Side-chain requirements of a nanobody interface with a nuclear transport factor 2 family protein

The starting design is a nanobody (VHH) of 113 residues, modelled against a nuclear transport factor 2 family protein from Pseudomonadota. It sits across a helix and a strand of the target and reaches the neighbouring loops. All structures and effects on binding described here come from computation, and none has been measured. Residues are numbered sequentially along each chain, without an antibody numbering scheme.

Target sequence: MSILEIPAPIRRYLHADASLELAQFSDCFTADAEVRDEGRTIHGVDAIVEWKRASRARYDYRVHPQSVARRGDTVTMQARVSGSFKGSPVDLTYRFELRDDRISKLEIH

Starting design: QVQLQESGGGLVQPGGSLRLSCAASGTISDSNLMGWYRQAPGKERELVASIFGSGFTGYAESVEGRFTISRDNVKNTLYLQMNSLKPEDTAMYYCRDFDSGSWGQGTQVTVSS

A model of the two together, with the target as the first chain:
Amino acid sequence: MSILEIPAPIRRYLHADASLELAQFSDCFTADAEVRDEGRTIHGVDAIVEWKRASRARYDYRVHPQSVARRGDTVTMQARVSGSFKGSPVDLTYRFELRDDRISKLEIH
Amino acid sequence: QVQLQESGGGLVQPGGSLRLSCAASGTISDSNLMGWYRQAPGKERELVASIFGSGFTGYAESVEGRFTISRDNVKNTLYLQMNSLKPEDTAMYYCRDFDSGSWGQGTQVTVSS
Repeated sequence: MSILEIPAPIRRYLHADASLELAQFSDCFTADAEVRDEGRTIHGVDAIVEWKRASRARYDYRVHPQSVARRGDTVTMQARVSGSFKGSPVDLTYRFELRDDRISKLEIH
Repeated sequence: QVQLQESGGGLVQPGGSLRLSCAASGTISDSNLMGWYRQAPGKERELVASIFGSGFTGYAESVEGRFTISRDNVKNTLYLQMNSLKPEDTAMYYCRDFDSGSWGQGTQVTVSS
């Protein structure tokens, strides 16, 4: 049961997302970070904040990490996402690339 | 609506231990993220420990190895075991349920010789 820690920048992301404290994304992402989600690519931390704000305005959801595996700077997290959207709950794969103790790339499948 | 009540704070000597409890009333998902924060006089409230329903935990560097967060989903209770307490751990401690955004009213921990 006891799981190894989720890497710090990813924990900061998950906390900021869960608490809607999105100004804290500058501590979670590199300034030039990218998020790829639903066929879109969002560039830069300012745009990522707006992407998350829009997602949270549209849906009420929770992210529940199920497993975490790390290889070098790549972290893969399996998560159950549940909420007010059609098809809830869904299992998603979050792939993070880390740089300088921040997220430089996030892909959600 | 979730209401949270902390207990277990008190005065303790350096090196001592305390166990904080946070009792929740209302419905809490067993998958929900919960955490303990603390606020020392003149400082901002800081996250000390967190736990996901799946069992993943995280700790502030200043408490790593000394504090242990746990939860009992049957009793709707969150715990913080604090060992090897130091004067810099003196603060008001608050629990938080991230899904609801609720905070408890806090329990004071004072570490003084």

In the binder's CDR2, Phe52 lies against Ile6, Leu14 and Pro65 of the target, Phe56 covers Ile6 and the strand from Pro65 to Val68, and Ser54 hydrogen-bonds to the Pro65 backbone. The target's helical His15 is surrounded by binder residues Leu33, Leu47, Ser50 and Phe98. From CDR1, Ser31 contacts the target's His64, while Arg96 and Asp99 of CDR3 form salt bridges with its Glu21 and Arg62, respectively. Each mutant is built from and compared with the reference, meaning the best design so far, which is initially this one.

Changing binder leucine 33 to phenylalanine, in CDR1, is predicted to destabilize the complex severely. Leu33 rests against the target's His15, whereas the mutant cannot be placed on the target with confidence. A rigid aromatic ring may be too bulky for the space beside the helix. Leucine is retained.

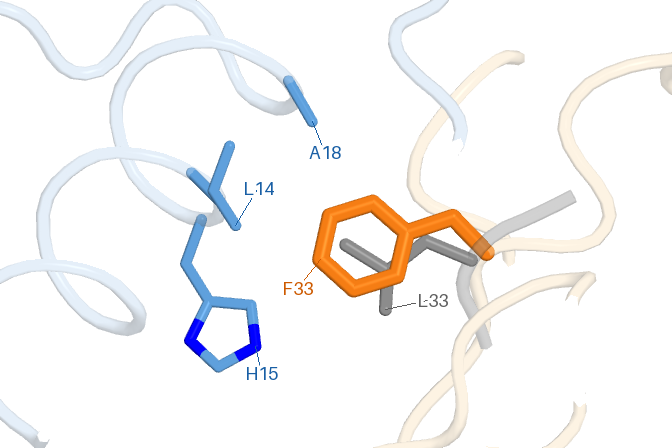
Leucine 33 to phenylalanine, overlaid on the reference pose, with the old side chain in gray, the new one in orange and target residues Leu14, His15 and Ala18 in blue. Dashes in these pictures mark polar contacts in a single prediction; the text follows the consensus of the predictions, so the two can differ.

The substitution of aspartate 99 to glycine, in CDR3, is essentially neutral in silico. The aspartate lies against the target's Arg62 and pairs with its charge, while glycine only grazes it. This salt bridge therefore seems to contribute little overall, as is common where water competes for charged groups. The reference is unchanged.

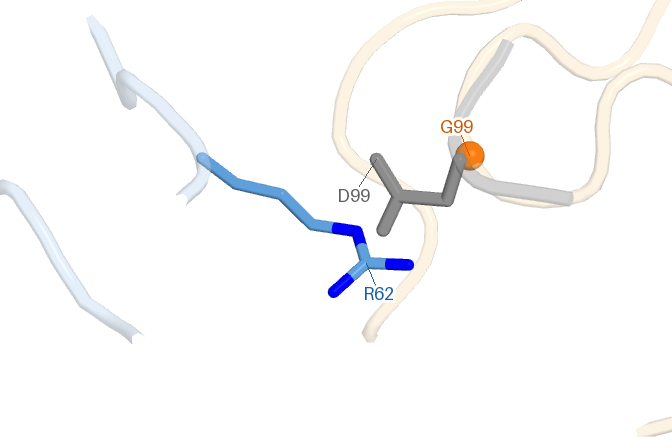
Aspartate 99 to glycine, with Arg62 of the target.

Mutating phenylalanine 56 to glutamine, in CDR2, is expected to hurt binding badly. The ring spans the target's Ile6 and its strand from Pro65 to Val68, and with glutamine no reliable binding mode emerges. A flexible, polar amide is probably a poor cover for this largely nonpolar patch, and the substitution is dropped.

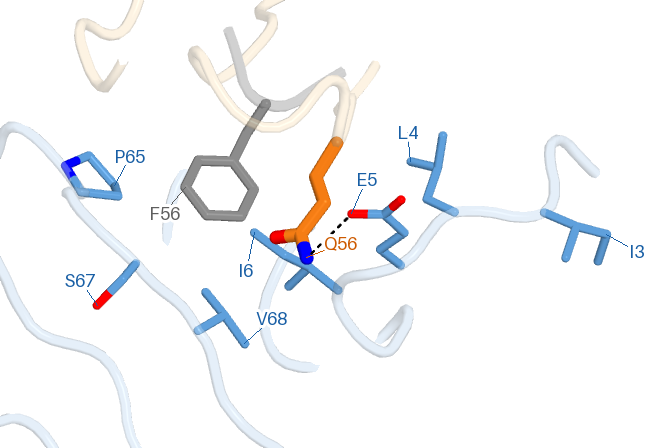
Phenylalanine 56 to glutamine, with target residues including Ile6, Pro65, Ser67 and Val68.

A mutant taking serine 54 to leucine, also in CDR2, greatly underperforms in silico. The serine forms a hydrogen bond to the backbone of target Pro65, but the leucine mutant has no dependable placement. Its side chain cannot make that bond and also needs more room, so either difference could be responsible. Serine stays.

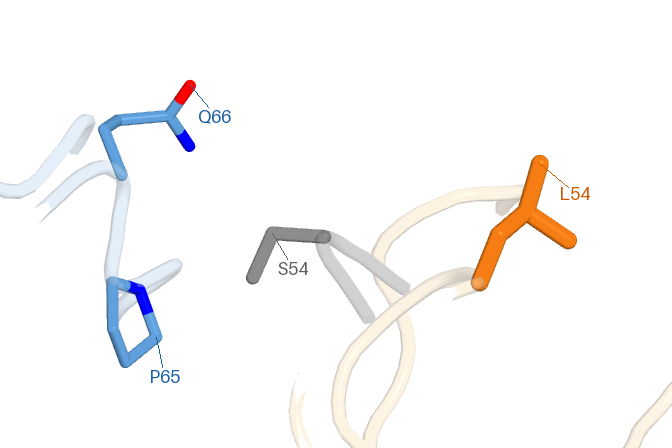
Serine 54 to leucine, superposed on the reference pose beside target Pro65 and Gln66.

In CDR3, converting phenylalanine 98 to alanine is predicted to be strongly destabilizing. Phe98 leans on His15, Ala18 and Ser19 along the target helix, and after its truncation the arrangement of the complex becomes uncertain. A methyl group presumably cannot reach across the surface that the ring covers. The mutant is set aside.

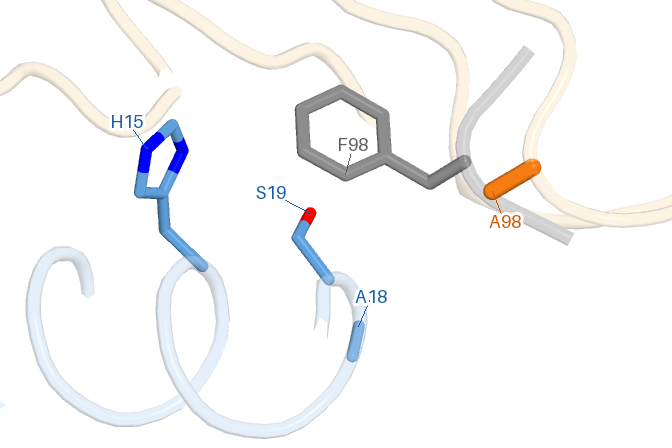
Phenylalanine 98 to alanine, with the target's His15, Ala18 and Ser19.

With phenylalanine 52 changed to leucine, in CDR2, the design underperforms the reference by a wide margin in silico. The phenyl ring meets Ile6, Leu14 and Pro65, a hydrophobic cluster where loop, helix and strand of the target converge. Leucine yields no convincing pose, which suggests that hydrophobicity is insufficient without the size or flat face of a ring. It is not adopted.

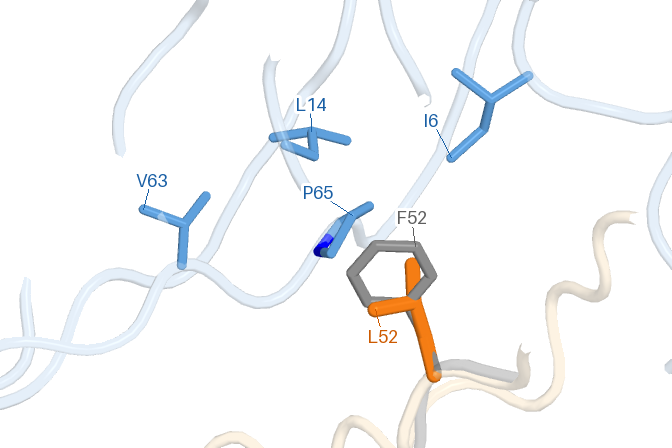
Phenylalanine 52 to leucine, overlaid on the reference pose with target Ile6, Leu14, Val63 and Pro65.

At the same position, changing phenylalanine 52 to tryptophan is predicted to stabilize the complex. Trp52 keeps the same target partners, Ile6, Leu14 and Pro65, although elsewhere the binder's Phe98 loses its contact with His15. The broader indole plausibly fills the hydrophobic site more completely, a reading consistent with the result for the smaller leucine. This mutant becomes the reference, and Trp52 is carried forward.

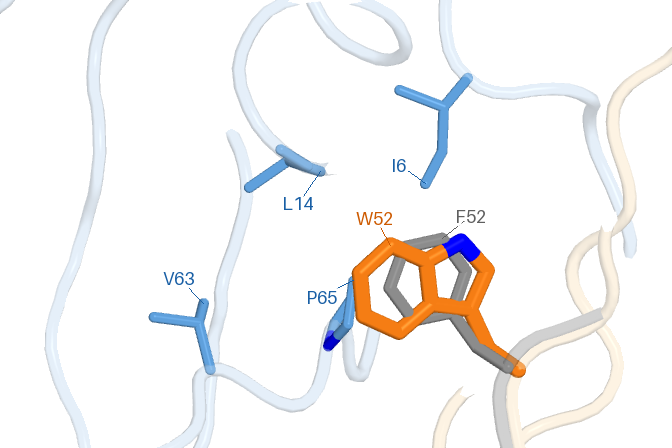
Phenylalanine 52 to tryptophan, with target Ile6, Leu14, Val63 and Pro65.

On this background, serine 54 to tyrosine is expected to hurt considerably. In place of a complex in which Ser54 bonds to the backbone of target Pro65, there is no trustworthy pose. Tyrosine has a hydroxyl too, but holds it much farther from the main chain. Taken with leucine, it suggests that the position needs a compact side chain, and serine is kept.

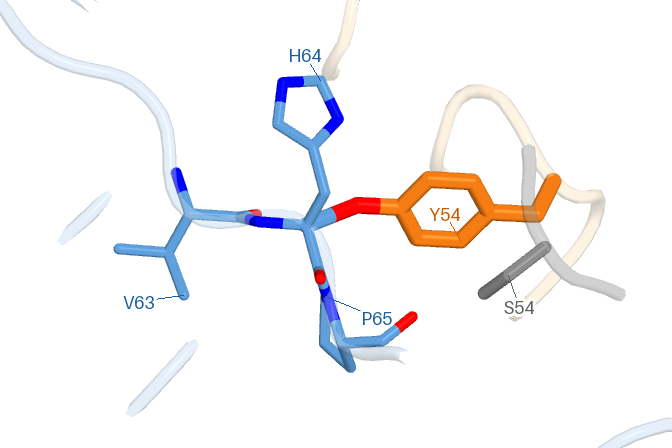
Serine 54 to tyrosine, with Val63, His64 and Pro65 of the target.

The mutant with phenylalanine 56 changed to histidine underperforms severely in silico. In the current reference, Phe56 touches the target's Leu4 as well as Ile6 and Pro65 through Val68. The mutant docks differently, with His56 against Gln24 instead. A smaller, more polar ring apparently cannot hold the original patch, so aromatic character alone seems inadequate. The reference stands.

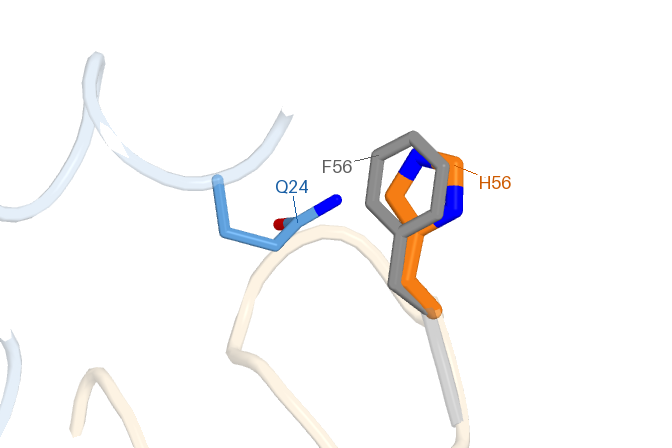
Phenylalanine 56 to histidine, with the reference binder laid onto the mutant's pose near target Gln24.

Substituting arginine 96 to asparagine, in CDR3, is predicted to destabilize the complex greatly. Although Arg96 pairs with the target's Glu21 in the starting design, in this reference it merely brushes Ser19, and asparagine makes no consistent contact. Backbone hydrogen bonds from binder Ser31 to target His64 and from binder Tyr59 to target Arg11 also disappear. The local contacts do not explain so large an effect, which may be indirect. Arginine remains.

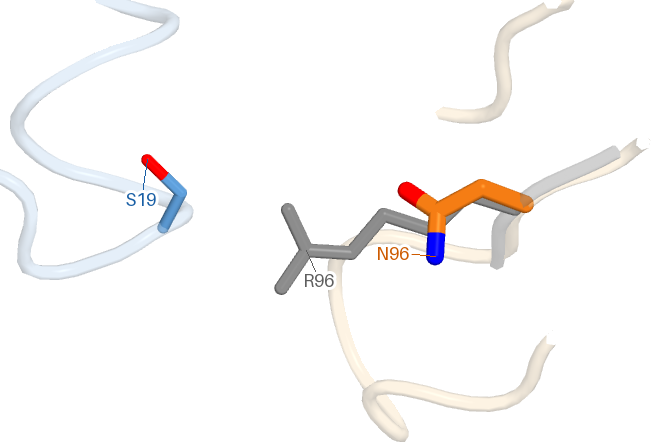
Arginine 96 to asparagine, with Ser19 of the target.

Phenylalanine 56 to methionine is expected to hurt binding substantially. Methionine still reaches the target's Leu4, Ile6, Pro65, Ser67 and Val68, giving up only Gln66. In CDR1, Ser31 releases target His64, while Asn32 engages that residue and the Val63 backbone. These modest changes do not readily account for the size of the loss, but a flexible chain may fit the patch less snugly than a phenyl ring. Phe56 is preserved.

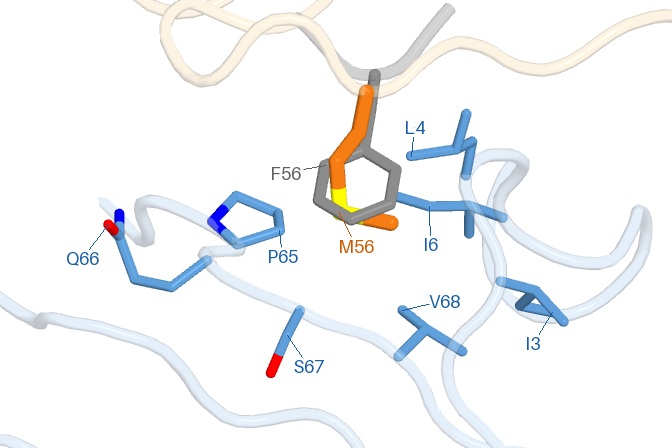
Phenylalanine 56 to methionine, with target residues including Leu4, Ile6 and Pro65 through Val68.

When serine 31 is changed to isoleucine, in CDR1, the mutant outperforms the reference in silico. Ser31 lies against the target's His64 and bonds to it through its backbone, whereas Ile31 has no persistent target contact. Its neighbours engage instead: Asp30 settles against target Arg62 and makes a backbone hydrogen bond to it, and Asn32 bonds to the Val63 backbone. The bond from binder Tyr59 to target Arg11 is lost. The benefit probably comes from a repositioning of CDR1 along the strand, and this mutant, carrying Ile31 and Trp52, becomes the reference.

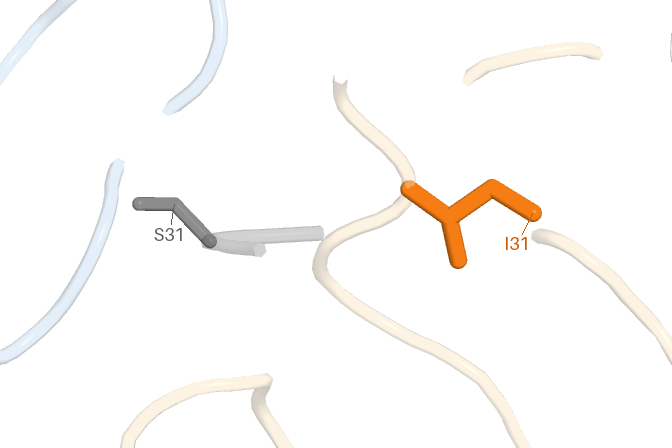
Serine 31 to isoleucine, with the earlier binder laid onto the mutant's pose and no target residue near enough to draw.

A large destabilization is predicted for leucine 33 to tyrosine. Leu33 still adjoins the target's His15 in the reference, and the mutant finds no well-defined position on the target. Since phenylalanine behaves similarly, the bulk and shape of the ring are likelier causes than the hydroxyl. Leucine is again retained.

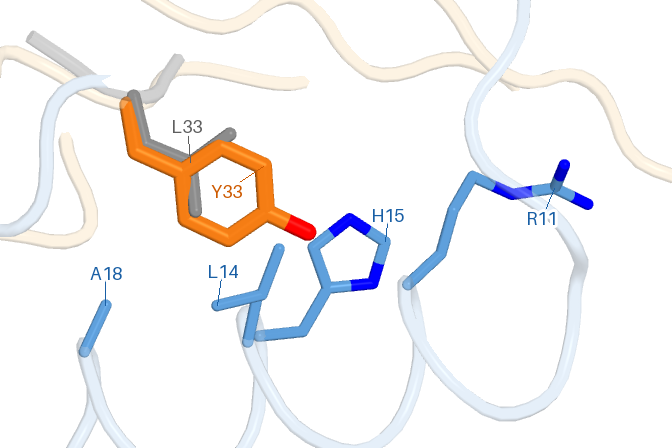
Leucine 33 to tyrosine, superposed on the reference pose with target Arg11, Leu14, His15 and Ala18.

Changing aspartate 30 to proline, in CDR1, gives a mutant that underperforms heavily in silico. Asp30 holds the target's Arg62 through packing, a salt bridge and a backbone hydrogen bond, while proline makes no lasting contact. Binder Asn32 also lets go of Val63 and His64, and new contacts of Ile31 with target His64 and of Phe98 with target Ser19 do not compensate. Proline removes the charge and restricts the backbone, either of which could undo the loop's fit. The substitution is discarded.

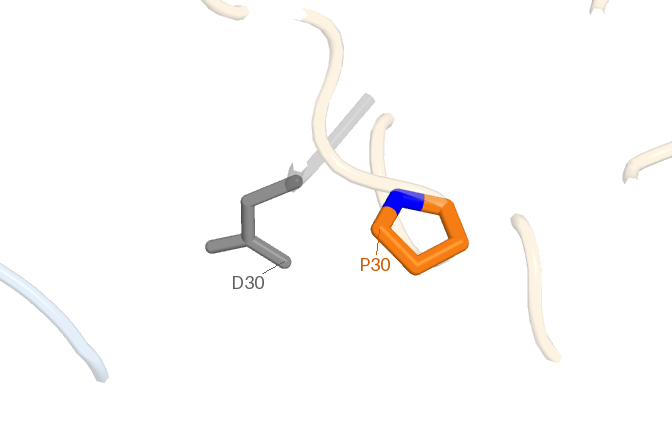
Aspartate 30 to proline, with the reference binder laid onto the mutant's pose and no target residue close enough to show.

In CDR2, glycine 58 to glutamate is expected to hurt a great deal. Gly58 makes only glancing contact with the target's Glu5 and Arg11, and the mutant cannot be docked with any certainty. Glutamate could in principle pair with Arg11, but it may be repelled by Glu5 or simply lack room where there was no side chain. Glycine stays.

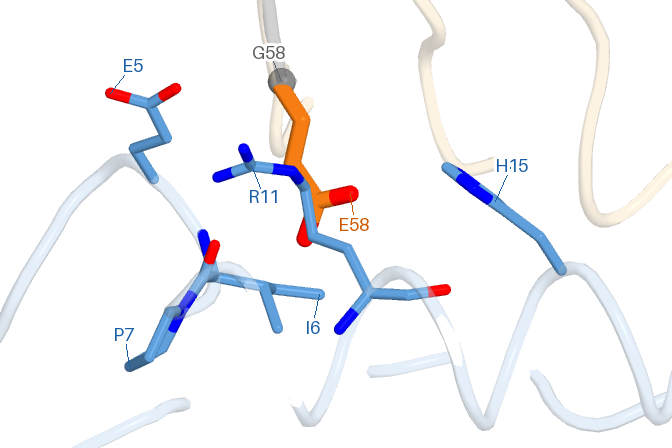
Glycine 58 to glutamate, overlaid on the reference pose with target Glu5, Ile6, Pro7, Arg11 and His15.

Mutating tryptophan 52 to leucine is predicted to destabilize the complex sharply. In this reference, the indole contacts the target's Arg11 and His15 in addition to Ile6, Leu14 and Pro65. Leucine again leaves the binding mode unresolved, strengthening the inference that a large aromatic surface is needed between helix and strand. Tryptophan is kept.

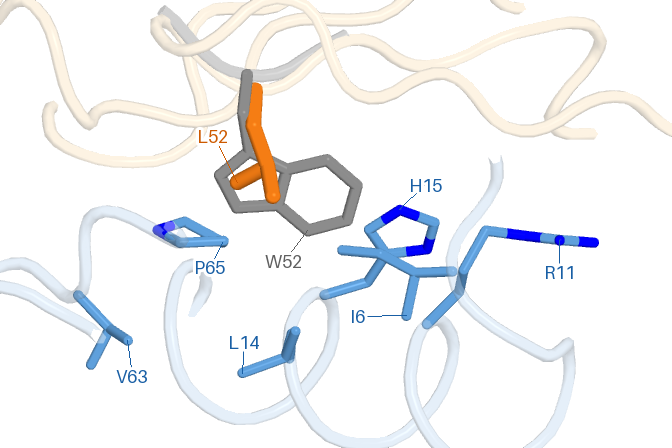
Tryptophan 52 to leucine, superposed on the reference pose with target Ile6, Arg11, Leu14, His15, Val63 and Pro65.

Asparagine 32 to glutamate, in CDR1, performs about level with the reference in silico. Glu32 preserves the packing and hydrogen bonding with target His64 but loses the bond to the Val63 backbone. Elsewhere, binder Thr57 gains backbone-to-backbone hydrogen bonds with target Leu4 and Ile6, and the Tyr59 backbone regains its bond to Arg11. These changes may roughly cancel, and the substitution is not carried forward.

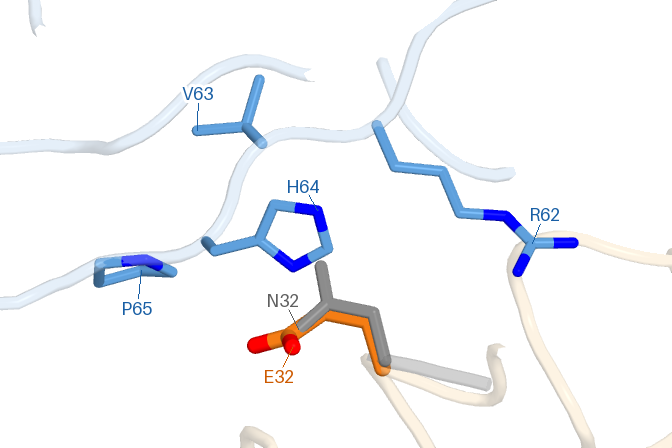
Asparagine 32 to glutamate, with the target strand from Arg62 to Pro65.

The substitution of serine 50 to aspartate, in CDR2, is expected to hurt binding severely. Aspartate maintains the serine's hydrogen bond and packing with target His15 and adds a salt bridge to Arg11. However, the binder's framework Leu47 parts from His15, and Trp52 from both Arg11 and His15. The disturbed packing, perhaps with the cost of partly burying a charge, seems to outweigh the new ion pair. Serine is retained.

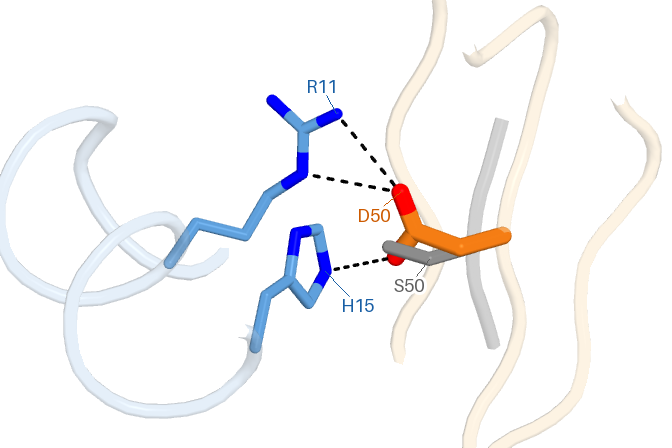
Serine 50 to aspartate, with Arg11 and His15 of the target.

The best design overall combines phenylalanine 52 to tryptophan with serine 31 to isoleucine. It far outperforms the starting design in silico, and its interface is predicted with confidence.

Final design: QVQLQESGGGLVQPGGSLRLSCAASGTISDINLMGWYRQAPGKERELVASIWGSGFTGYAESVEGRFTISRDNVKNTLYLQMNSLKPEDTAMYYCRDFDSGSWGQGTQVTVSS

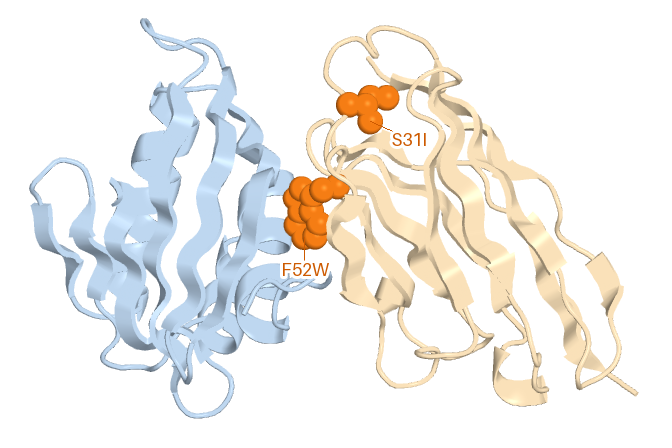
The whole final complex, with the target in pale blue, the binder in pale orange and the side chains that differ from the start as orange spheres.

Against this target, the predictions favor an interface built on aromatic residues in CDR2. At binder position 52, between the target's helix and strand, tryptophan is preferred to phenylalanine, and both to leucine. At position 56, phenylalanine suits the patch around target Ile6, Pro65 and Val68 far better than glutamine, histidine or methionine. Nearby, the models favor small residues: Ser50 bonded to target His15, Ser54 bonded to the Pro65 backbone, and Gly58. Along the helix they favor the binder's aliphatic Leu33 and aromatic Phe98, together with Arg96, which pairs with target Glu21 in the final model.

In CDR1, the favored arrangement has isoleucine at position 31, with Asp30 and Asn32 engaging the target strand from Arg62 to His64. Glutamate at binder position 32 and glycine at 99 appear tolerated, without benefit. The predictions argue against aromatic rings at 33, bulky residues at 54, proline at 30, shortened side chains at 96 and 98, and acidic residues at 50 or 58, even where a new salt bridge can form.